Biochemist: The target is an HPr family phosphocarrier protein from Desulfobacterales.

Target sequence: MRSPDMYSANVVVSNKLGLHARPAAQIAKRAERARAGVWLISGNEEADAKSVISILMLACQRGTVVTIRAEHRMDIEVLNNIKALIENDSL

Starting binder: DKKKLLKLLKEFEKIALSIKDGDNVDKLEKFAKKLEKIAKPVKKGGKIFEQIIEFVEISADEAKYEENREIIYKNAKNFKEILQ

This is the structural model for those sequences.
Amino acid sequence: MRSPDMYSANVVVSNKLGLHARPAAQIAKRAERARAGVWLISGNEEADAKSVISILMLACQRGTVVTIRAEHRMDIEVLNNIKALIENDSL
Amino acid sequence: DKKKLLKLLKEFEKIALSIKDGDNVDKLEKFAKKLEKIAKPVKKGGKIFEQIIEFVEISADEAKYEENREIIYKNAKNFKEILQ
């Protein structure tokens, strides 16, 4: 049986422009598939992954470590999809 | 400037709601072009306002698909609430 710590992953922002409007929109679109909350954490800041504006306000630049946290184990696939979006250098 | 942008983001929410309810999708594209002119002095990649305007442009494209219209409205509400 999996522990709550298995619902999080660390990822480094690879996008040259950071988590700007396009990747933020893609993240939020994927997060909307989640049944429960999904969060992006950078330092002391936390953003609702379903909210484009919240993601933008993290101001994550290339090279920033972001923690993705899913509140529910059924959302592990959503978490992994978001991780791939953040670590993929696609514009 | 800031007050004018907030007023226009309130308009964004109204347009997004009307599109969700079946109104003409082109209204959002026309609105995105209006906002771009207001934010024109801001350089890309660095300013939250420029990124918000870019998101409105993305939303105009996404509104072509009916399944995206509820999400666009939800995001428009969040933009208004956070910038207030």

Structural biologist: Every structure and change in binding here is a prediction, not a measurement.

Biochemist: The first round is N78->K, in the binder's helix 4. What happens?

Structural biologist: N78 only grazes target S51 and I53. The mutant is a poorer predicted binder, with no reliable placement on the target. Lysine's positive charge may be unwelcome near target K50.

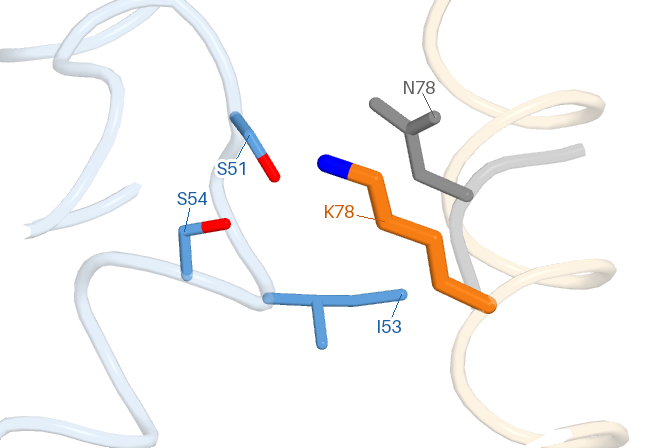
N78->K beside target S51, I53 and S54, with the old side chain gray, the new one orange and target residues blue. These views use one predicted model apiece and draw its polar contacts as dashes; only those that persist from model to model count as bonds in the text.

Biochemist: What about I48->K, Q51->Y, E54->D and F79->I together?

Structural biologist: In helix 3, I48 rests on target I53 and L56, Q51 lies against target H20 and L56 and hydrogen-bonds to the A21 backbone, and E54 touches A21. In helix 4, F79 covers target V52 and I53. The set is predicted to diminish binding. No dependable pose emerges, and the blame can't be assigned.

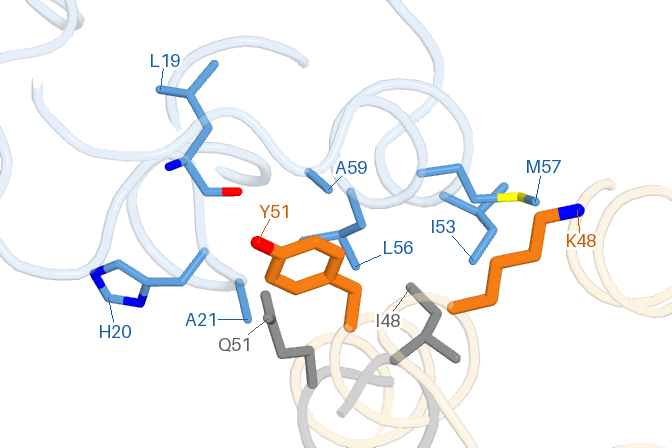
Q51->Y and I48->K overlaid on the parent's pose, near target H20, A21, I53 and L56.

Biochemist: And F79->W alone?

Structural biologist: That replaces the ring on target V52 and I53, and is predicted to be harmful. The model cannot place the binder with confidence, perhaps because tryptophan is too bulky there.

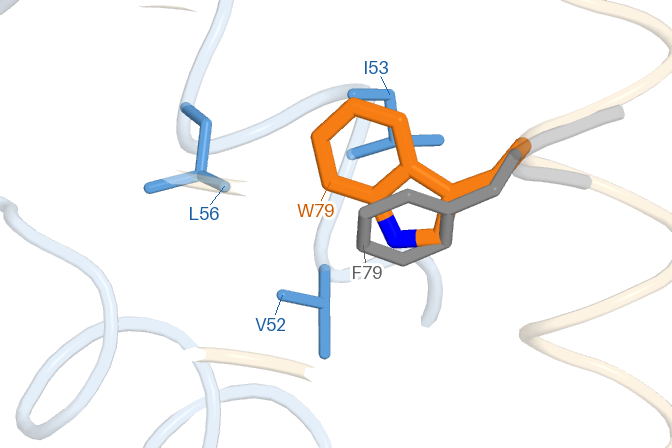
F79->W overlaid on the parent's pose, with target V52, I53 and L56.

Biochemist: What does F55->Y do?

Structural biologist: F55, in helix 3, sits against target A25 and V52. The mutation is predicted to boost binding greatly, and this design becomes the parent. Tyrosine keeps both contacts, and binder N75 gains a hydrogen bond to the target's V52 backbone. The added hydroxyl has no evident partner on the target, so it may act by subtly reseating the helices.

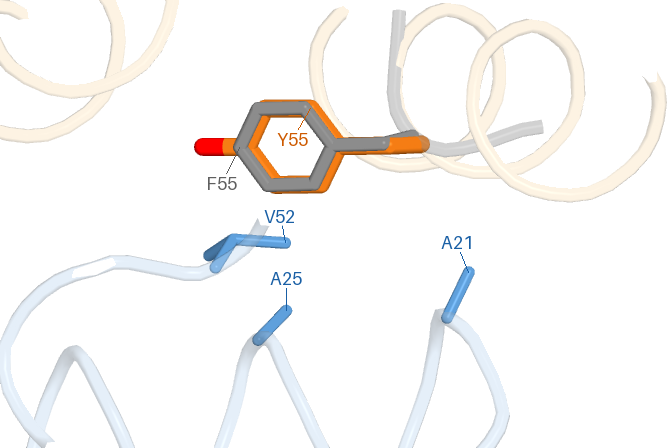
F55->Y with target A21, A25 and V52.

Biochemist: How about Q51->E, N68->R, N75->K and F79->L?

Structural biologist: Q51 bonds to the target's A21 backbone. In helix 4, N68 hydrogen-bonds to target K29, N75 to the V52 backbone, and F79 covers V52 and I53. This variant is far less likely to bind, by the model, and has no trustworthy pose. Three hydrogen-bonding amides become charged at once, and arginine might repel target K29, but no single cause is isolated.

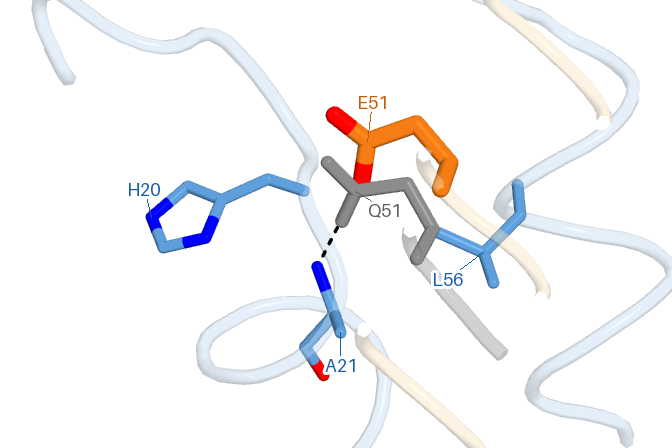
Q51->E with target H20, A21 and L56.

Biochemist: Take I48->K, K74->I, N75->A and L83->R.

Structural biologist: I48 touches target I53 and L56. In helix 4, K74 forms a salt bridge with target E32, N75 bonds to the V52 backbone, and L83 leans on I53. The combination is predicted to destabilize the complex severely, leaving the pose uncertain. It removes two polar links and brings charges to a hydrophobic patch; any of these could contribute.

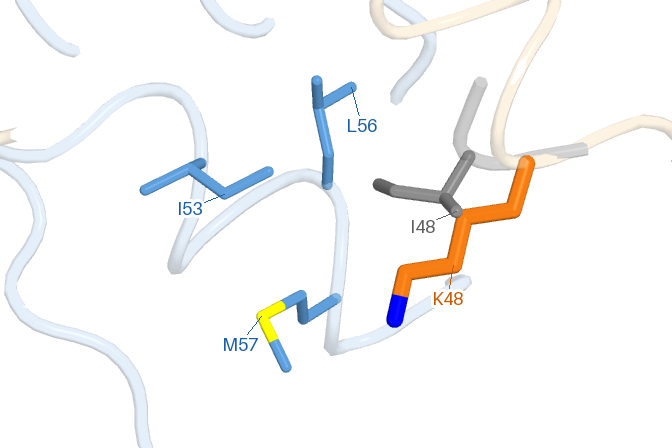
I48->K overlaid on the parent's pose, with target I53, L56 and M57.

Biochemist: What of Q51->N, E62->Y, I71->Y and N78->I?

Structural biologist: Q51 bonds to the target's A21 backbone, and E62, also in helix 3, pairs with target K29. In helix 4, I71 touches target E32, and N78 now hydrogen-bonds to target S51. The result is a much poorer predicted binder with no settled pose. Losing the charge at 62 or the polar group at 78 could matter, though the effects can't be separated.

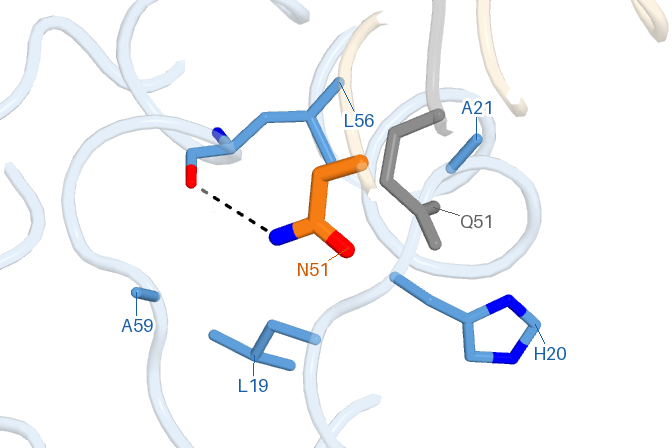
Q51->N with target H20, A21 and L56.

Biochemist: And I52->P?

Structural biologist: Binder I52, in helix 3, packs against target I53. Proline is predicted to be very harmful, and no convincing complex forms in the model. It lacks the backbone NH a helix needs, so it probably distorts the stretch carrying binder Q51 and Y55.

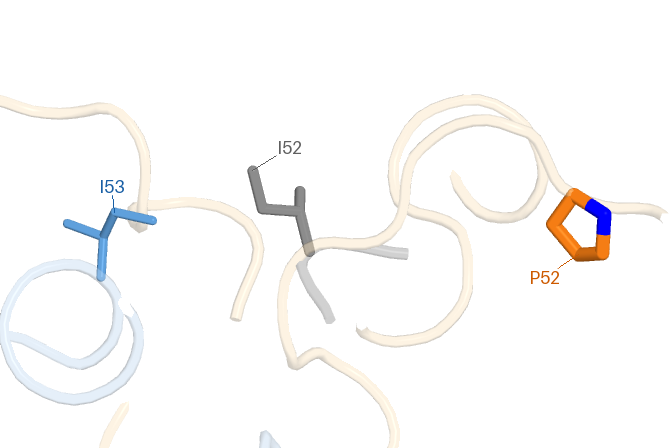
I52->P overlaid on the parent's pose, with target I53.

Biochemist: What comes of N75->Q?

Structural biologist: N75 touches target V52 and hydrogen-bonds to its backbone. The mutation is predicted to stabilize the complex, so it joins Y55 in the parent. Glutamine keeps those interactions and adds a bond to the target's K50 backbone. Its extra methylene likely lets the amide reach the loop leading into the target's helix.

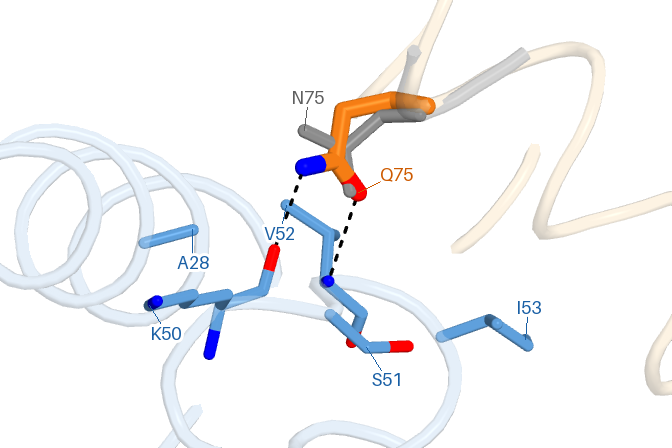
N75->Q with target K50, S51, V52 and I53.

Biochemist: How does L83->R fare alone?

Structural biologist: L83, near the binder's C-terminus, rests on target I53. Arginine is predicted to diminish binding sharply. It finds no lasting contact, and the binder shifts. Binder L9 meets target I53 and binder I71 meets K29 and E32, but I48 leaves target I53, and the N68 hydrogen bond and K74 salt bridge break. Leucine's hydrophobic contact seems to help hold the whole pose.

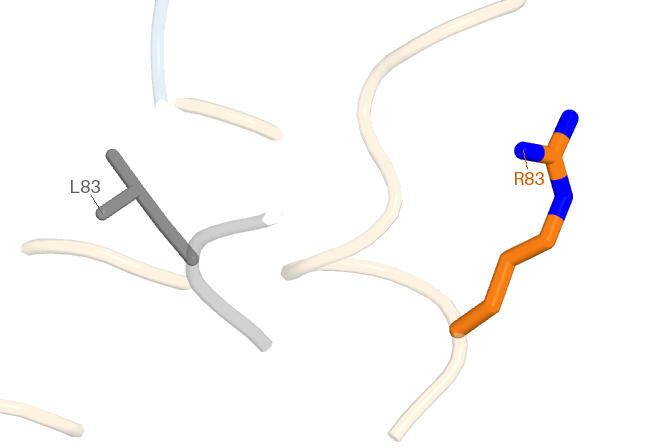
L83->R, with the old binder overlaid on the new pose and no target residue near enough to draw.

Biochemist: Consider I58->V, K74->A, Q75->E and L83->Q.

Structural biologist: I58, in helix 3, lies against target A21 and R22. K74 pairs with target E32, Q75 bonds to the K50 and V52 backbone, and L83 touches I53. By the model, binding becomes far less likely, and the pose is unresolved. Among several possible causes, glutamate cannot donate hydrogen bonds as glutamine does, and position 83 again turns polar.

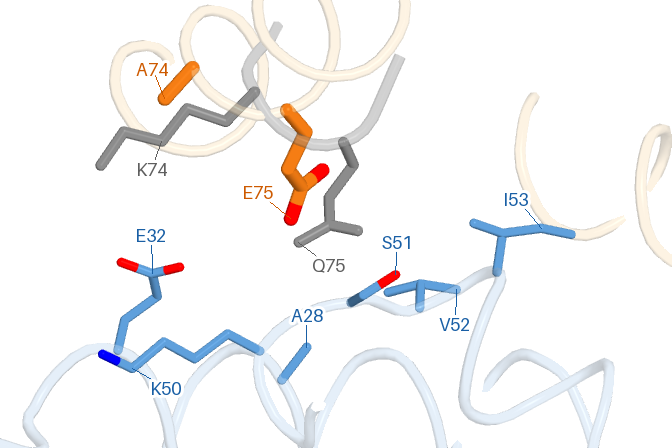
Q75->E and K74->A overlaid on the parent's pose, near target E32, K50 and V52.

Biochemist: What about Y55->F, E62->R, Q75->R and F79->W?

Structural biologist: Y55 sits on target A25 and V52, E62 pairs with target K29, Q75 holds the K50 and V52 backbone, and F79 covers V52 and I53. This is a far poorer predicted binder, lacking a credible pose. It undoes both earlier gains, repeats the unfavorable tryptophan and reverses the charge facing target K29, so the damage may be shared.

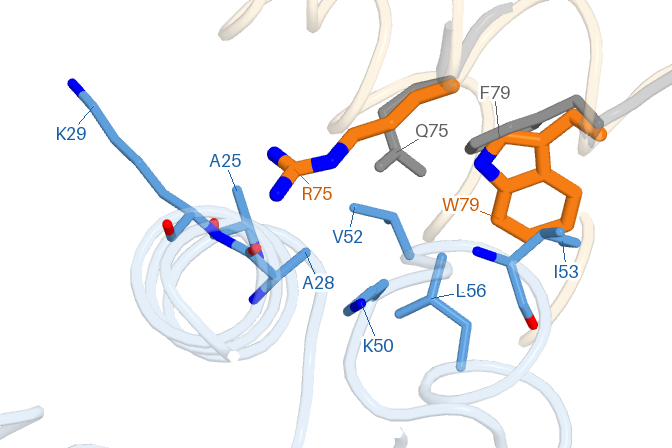
Q75->R and F79->W overlaid on the parent's pose, near target K50, V52 and I53.

Biochemist: And K33->D?

Structural biologist: K33, in helix 2, has no persistent contact with the target. The swap is predicted to be harmless but no help, so the parent stays. Aspartate makes no lasting contact either, which probably explains why the charge reversal passes unnoticed.

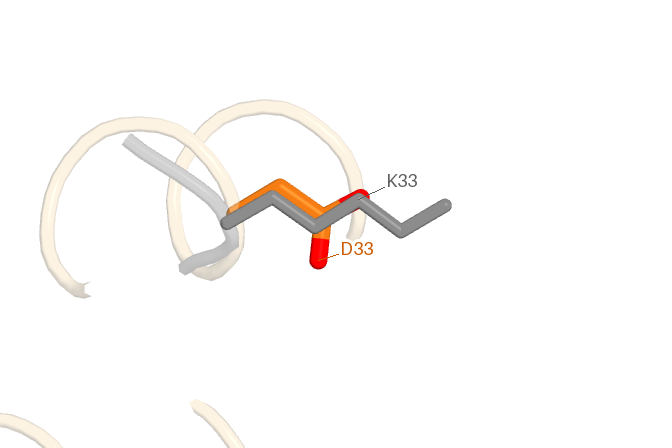
K33->D, with no target residue near enough to draw.

Biochemist: What happens with Y55->I?

Structural biologist: The tyrosine lies on target A25 and V52. Replacing it is predicted to destabilize the complex markedly. Isoleucine keeps V52 but trades A25 for A21, and binder I48 loses target I53. A short, branched side chain apparently cannot span the surface as a ring does. Since phenylalanine also trails tyrosine, hydrophobicity alone seems insufficient.

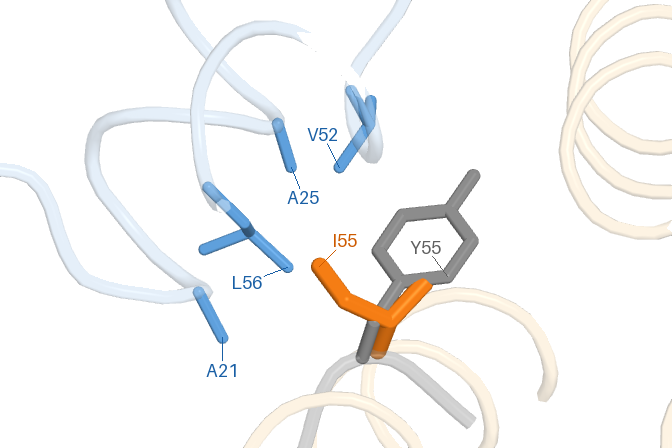
Y55->I with target A21, A25, V52 and L56.

Biochemist: And Q51->N by itself?

Structural biologist: Q51 touches target H20 and L56 and bonds to the A21 backbone. Predicted binding is essentially unchanged, and the parent keeps glutamine. The shorter amide preserves all three interactions, which suggests it was not the main trouble in the earlier set containing it.

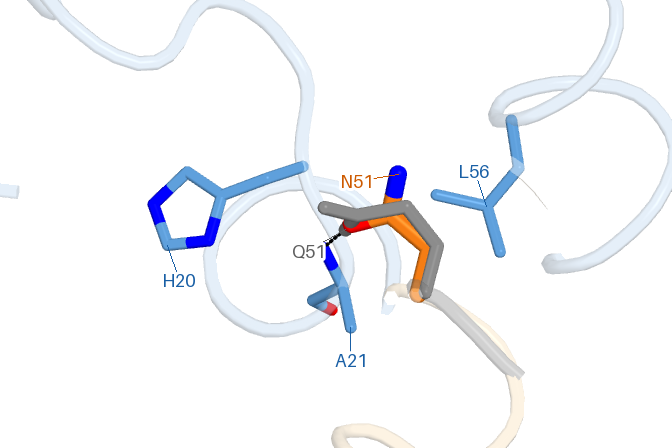
Q51->N with target H20, A21 and L56.

Biochemist: How about K47->R, E54->I, I58->T and F79->M?

Structural biologist: K47, in helix 3, just brushes target Q61. E54 touches target A21 and, in this parent, hydrogen-bonds to H20. I58 rests on target A21 and R22, and F79 on V52 and I53. Together the mutations are predicted to be harmful.

Arginine only skims target L17 and Q61, and methionine keeps phenylalanine's partners. I54 still touches A21 but cannot bond to H20, while T58 loses steady contact. Binder Q51 gains target A21 packing, and I48 loses target I53. The losses at 54 and 58 are plausible causes, though neither is tested alone.

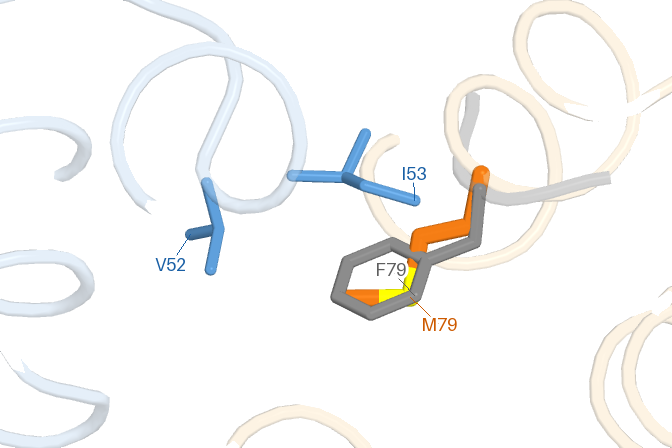
F79->M with target V52 and I53.

Biochemist: What does L83->P do?

Structural biologist: It removes the leucine on target I53, and the mutant is much less likely to bind, by the model. Proline touches target M57 instead, in a shifted pose. Binder I48 leaves target I53 and L56 for A59, and N68 loses its bond to target K29, despite fresh packing by I71 and K74. As with arginine, giving up leucine's contact seems to unseat the binder.

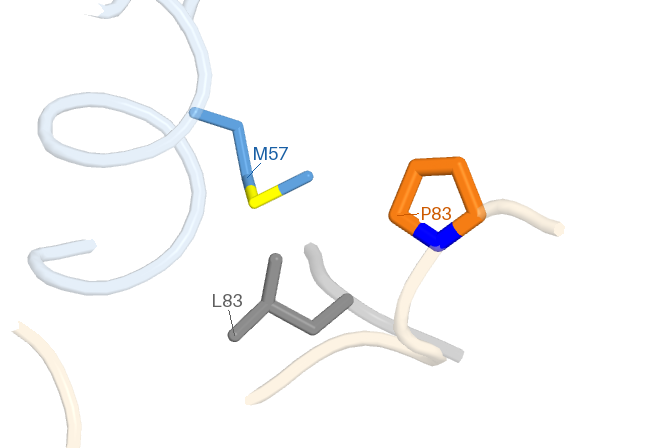
L83->P beside target M57, with the old binder overlaid on the new pose.

Biochemist: Take L8->K, I71->F, N78->E and I82->K.

Structural biologist: L8, in helix 1, and I71 have no stable target contact in this parent. N78 hydrogen-bonds to target S51, and I82, in helix 4, touches target I53. This is a better predicted binder, and all four mutations carry forward.

F71 spreads across target A28, K29 and E32. E78 keeps the bond to S51 and also packs against it. K82 still touches I53, presumably through its hydrocarbon stem, and K8 makes no steady contact. Binder I48 loses target I53, so that contact appears dispensable. The new ring may fill unused space, and glutamate may suit the neighborhood of target K50 better than lysine did, but the credit belongs to the set.

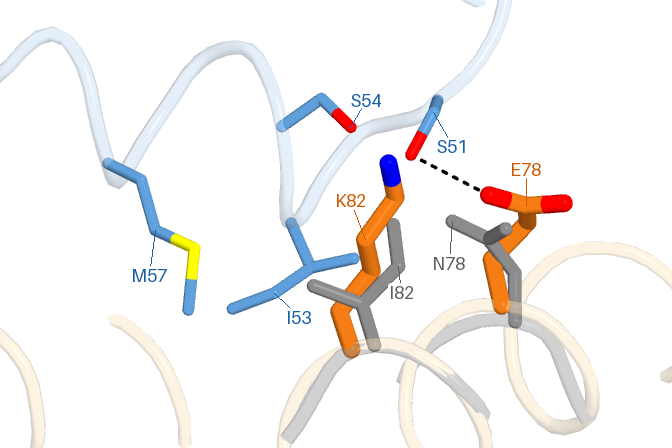
I82->K and N78->E with target S51, I53, S54 and M57.

Biochemist: What about I48->R, I52->V, K74->L and L83->H?

Structural biologist: I48 now rests on target L56 and M57, I52 and L83 touch target I53, and K74 pairs with target E32. The set is predicted to diminish binding heavily, and no firm pose remains. Disturbing three hydrophobic contacts and a salt bridge offers several explanations that can't be told apart.

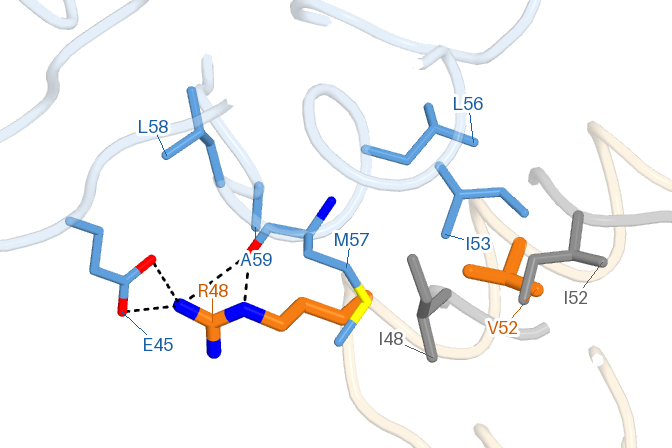
I48->R and I52->V with target I53, L56 and M57.

Biochemist: Which design is best overall?

Structural biologist: The one carrying F55->Y, N75->Q, L8->K, I71->F, N78->E and I82->K. It is a far better predicted binder than the start, with a confidently modelled interface.

Its sequence: DKKKLLKKLKEFEKIALSIKDGDNVDKLEKFAKKLEKIAKPVKKGGKIFEQIIEYVEISADEAKYEENREFIYKQAKEFKEKLQ

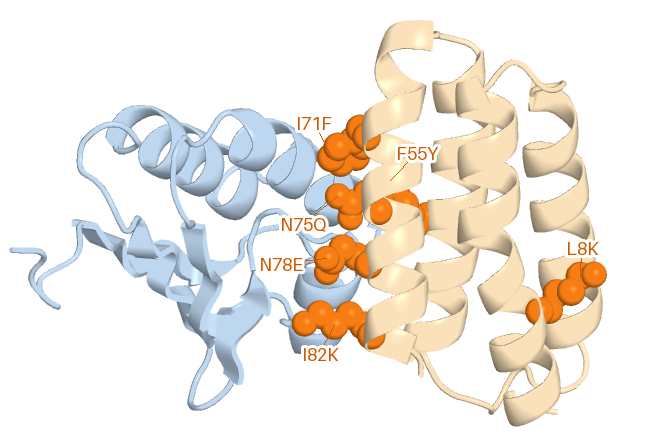
The whole final complex, with the target pale blue, the binder pale orange and side chains that differ from the start as orange spheres.

Biochemist: So what does this target want from a binder?

Structural biologist: The predictions favor helices 3 and 4 covering the target's hydrophobic V52, I53, L56 and M57 with binder I48, I52, F79 and L83. Beside these, they favor tyrosine at 55 over target A25 and V52, with I58 against target A21 and R22.

Around that core, they favor amides that reach the target's backbone: glutamine at 75 for K50 and V52, and glutamine or asparagine at 51 for A21. Binder E62 and N68 meet target K29, and binder K74 meets E32, though none is tested alone. F71, E78 and K82 are supported only as part of a group.

They disfavor proline at 52 or 83, arginine at 83, tryptophan at 79, isoleucine at 55 and lysine at 78. Sets that put a positive charge at 48 or remove the salt bridges also fare poorly in the model, with less certainty about the cause.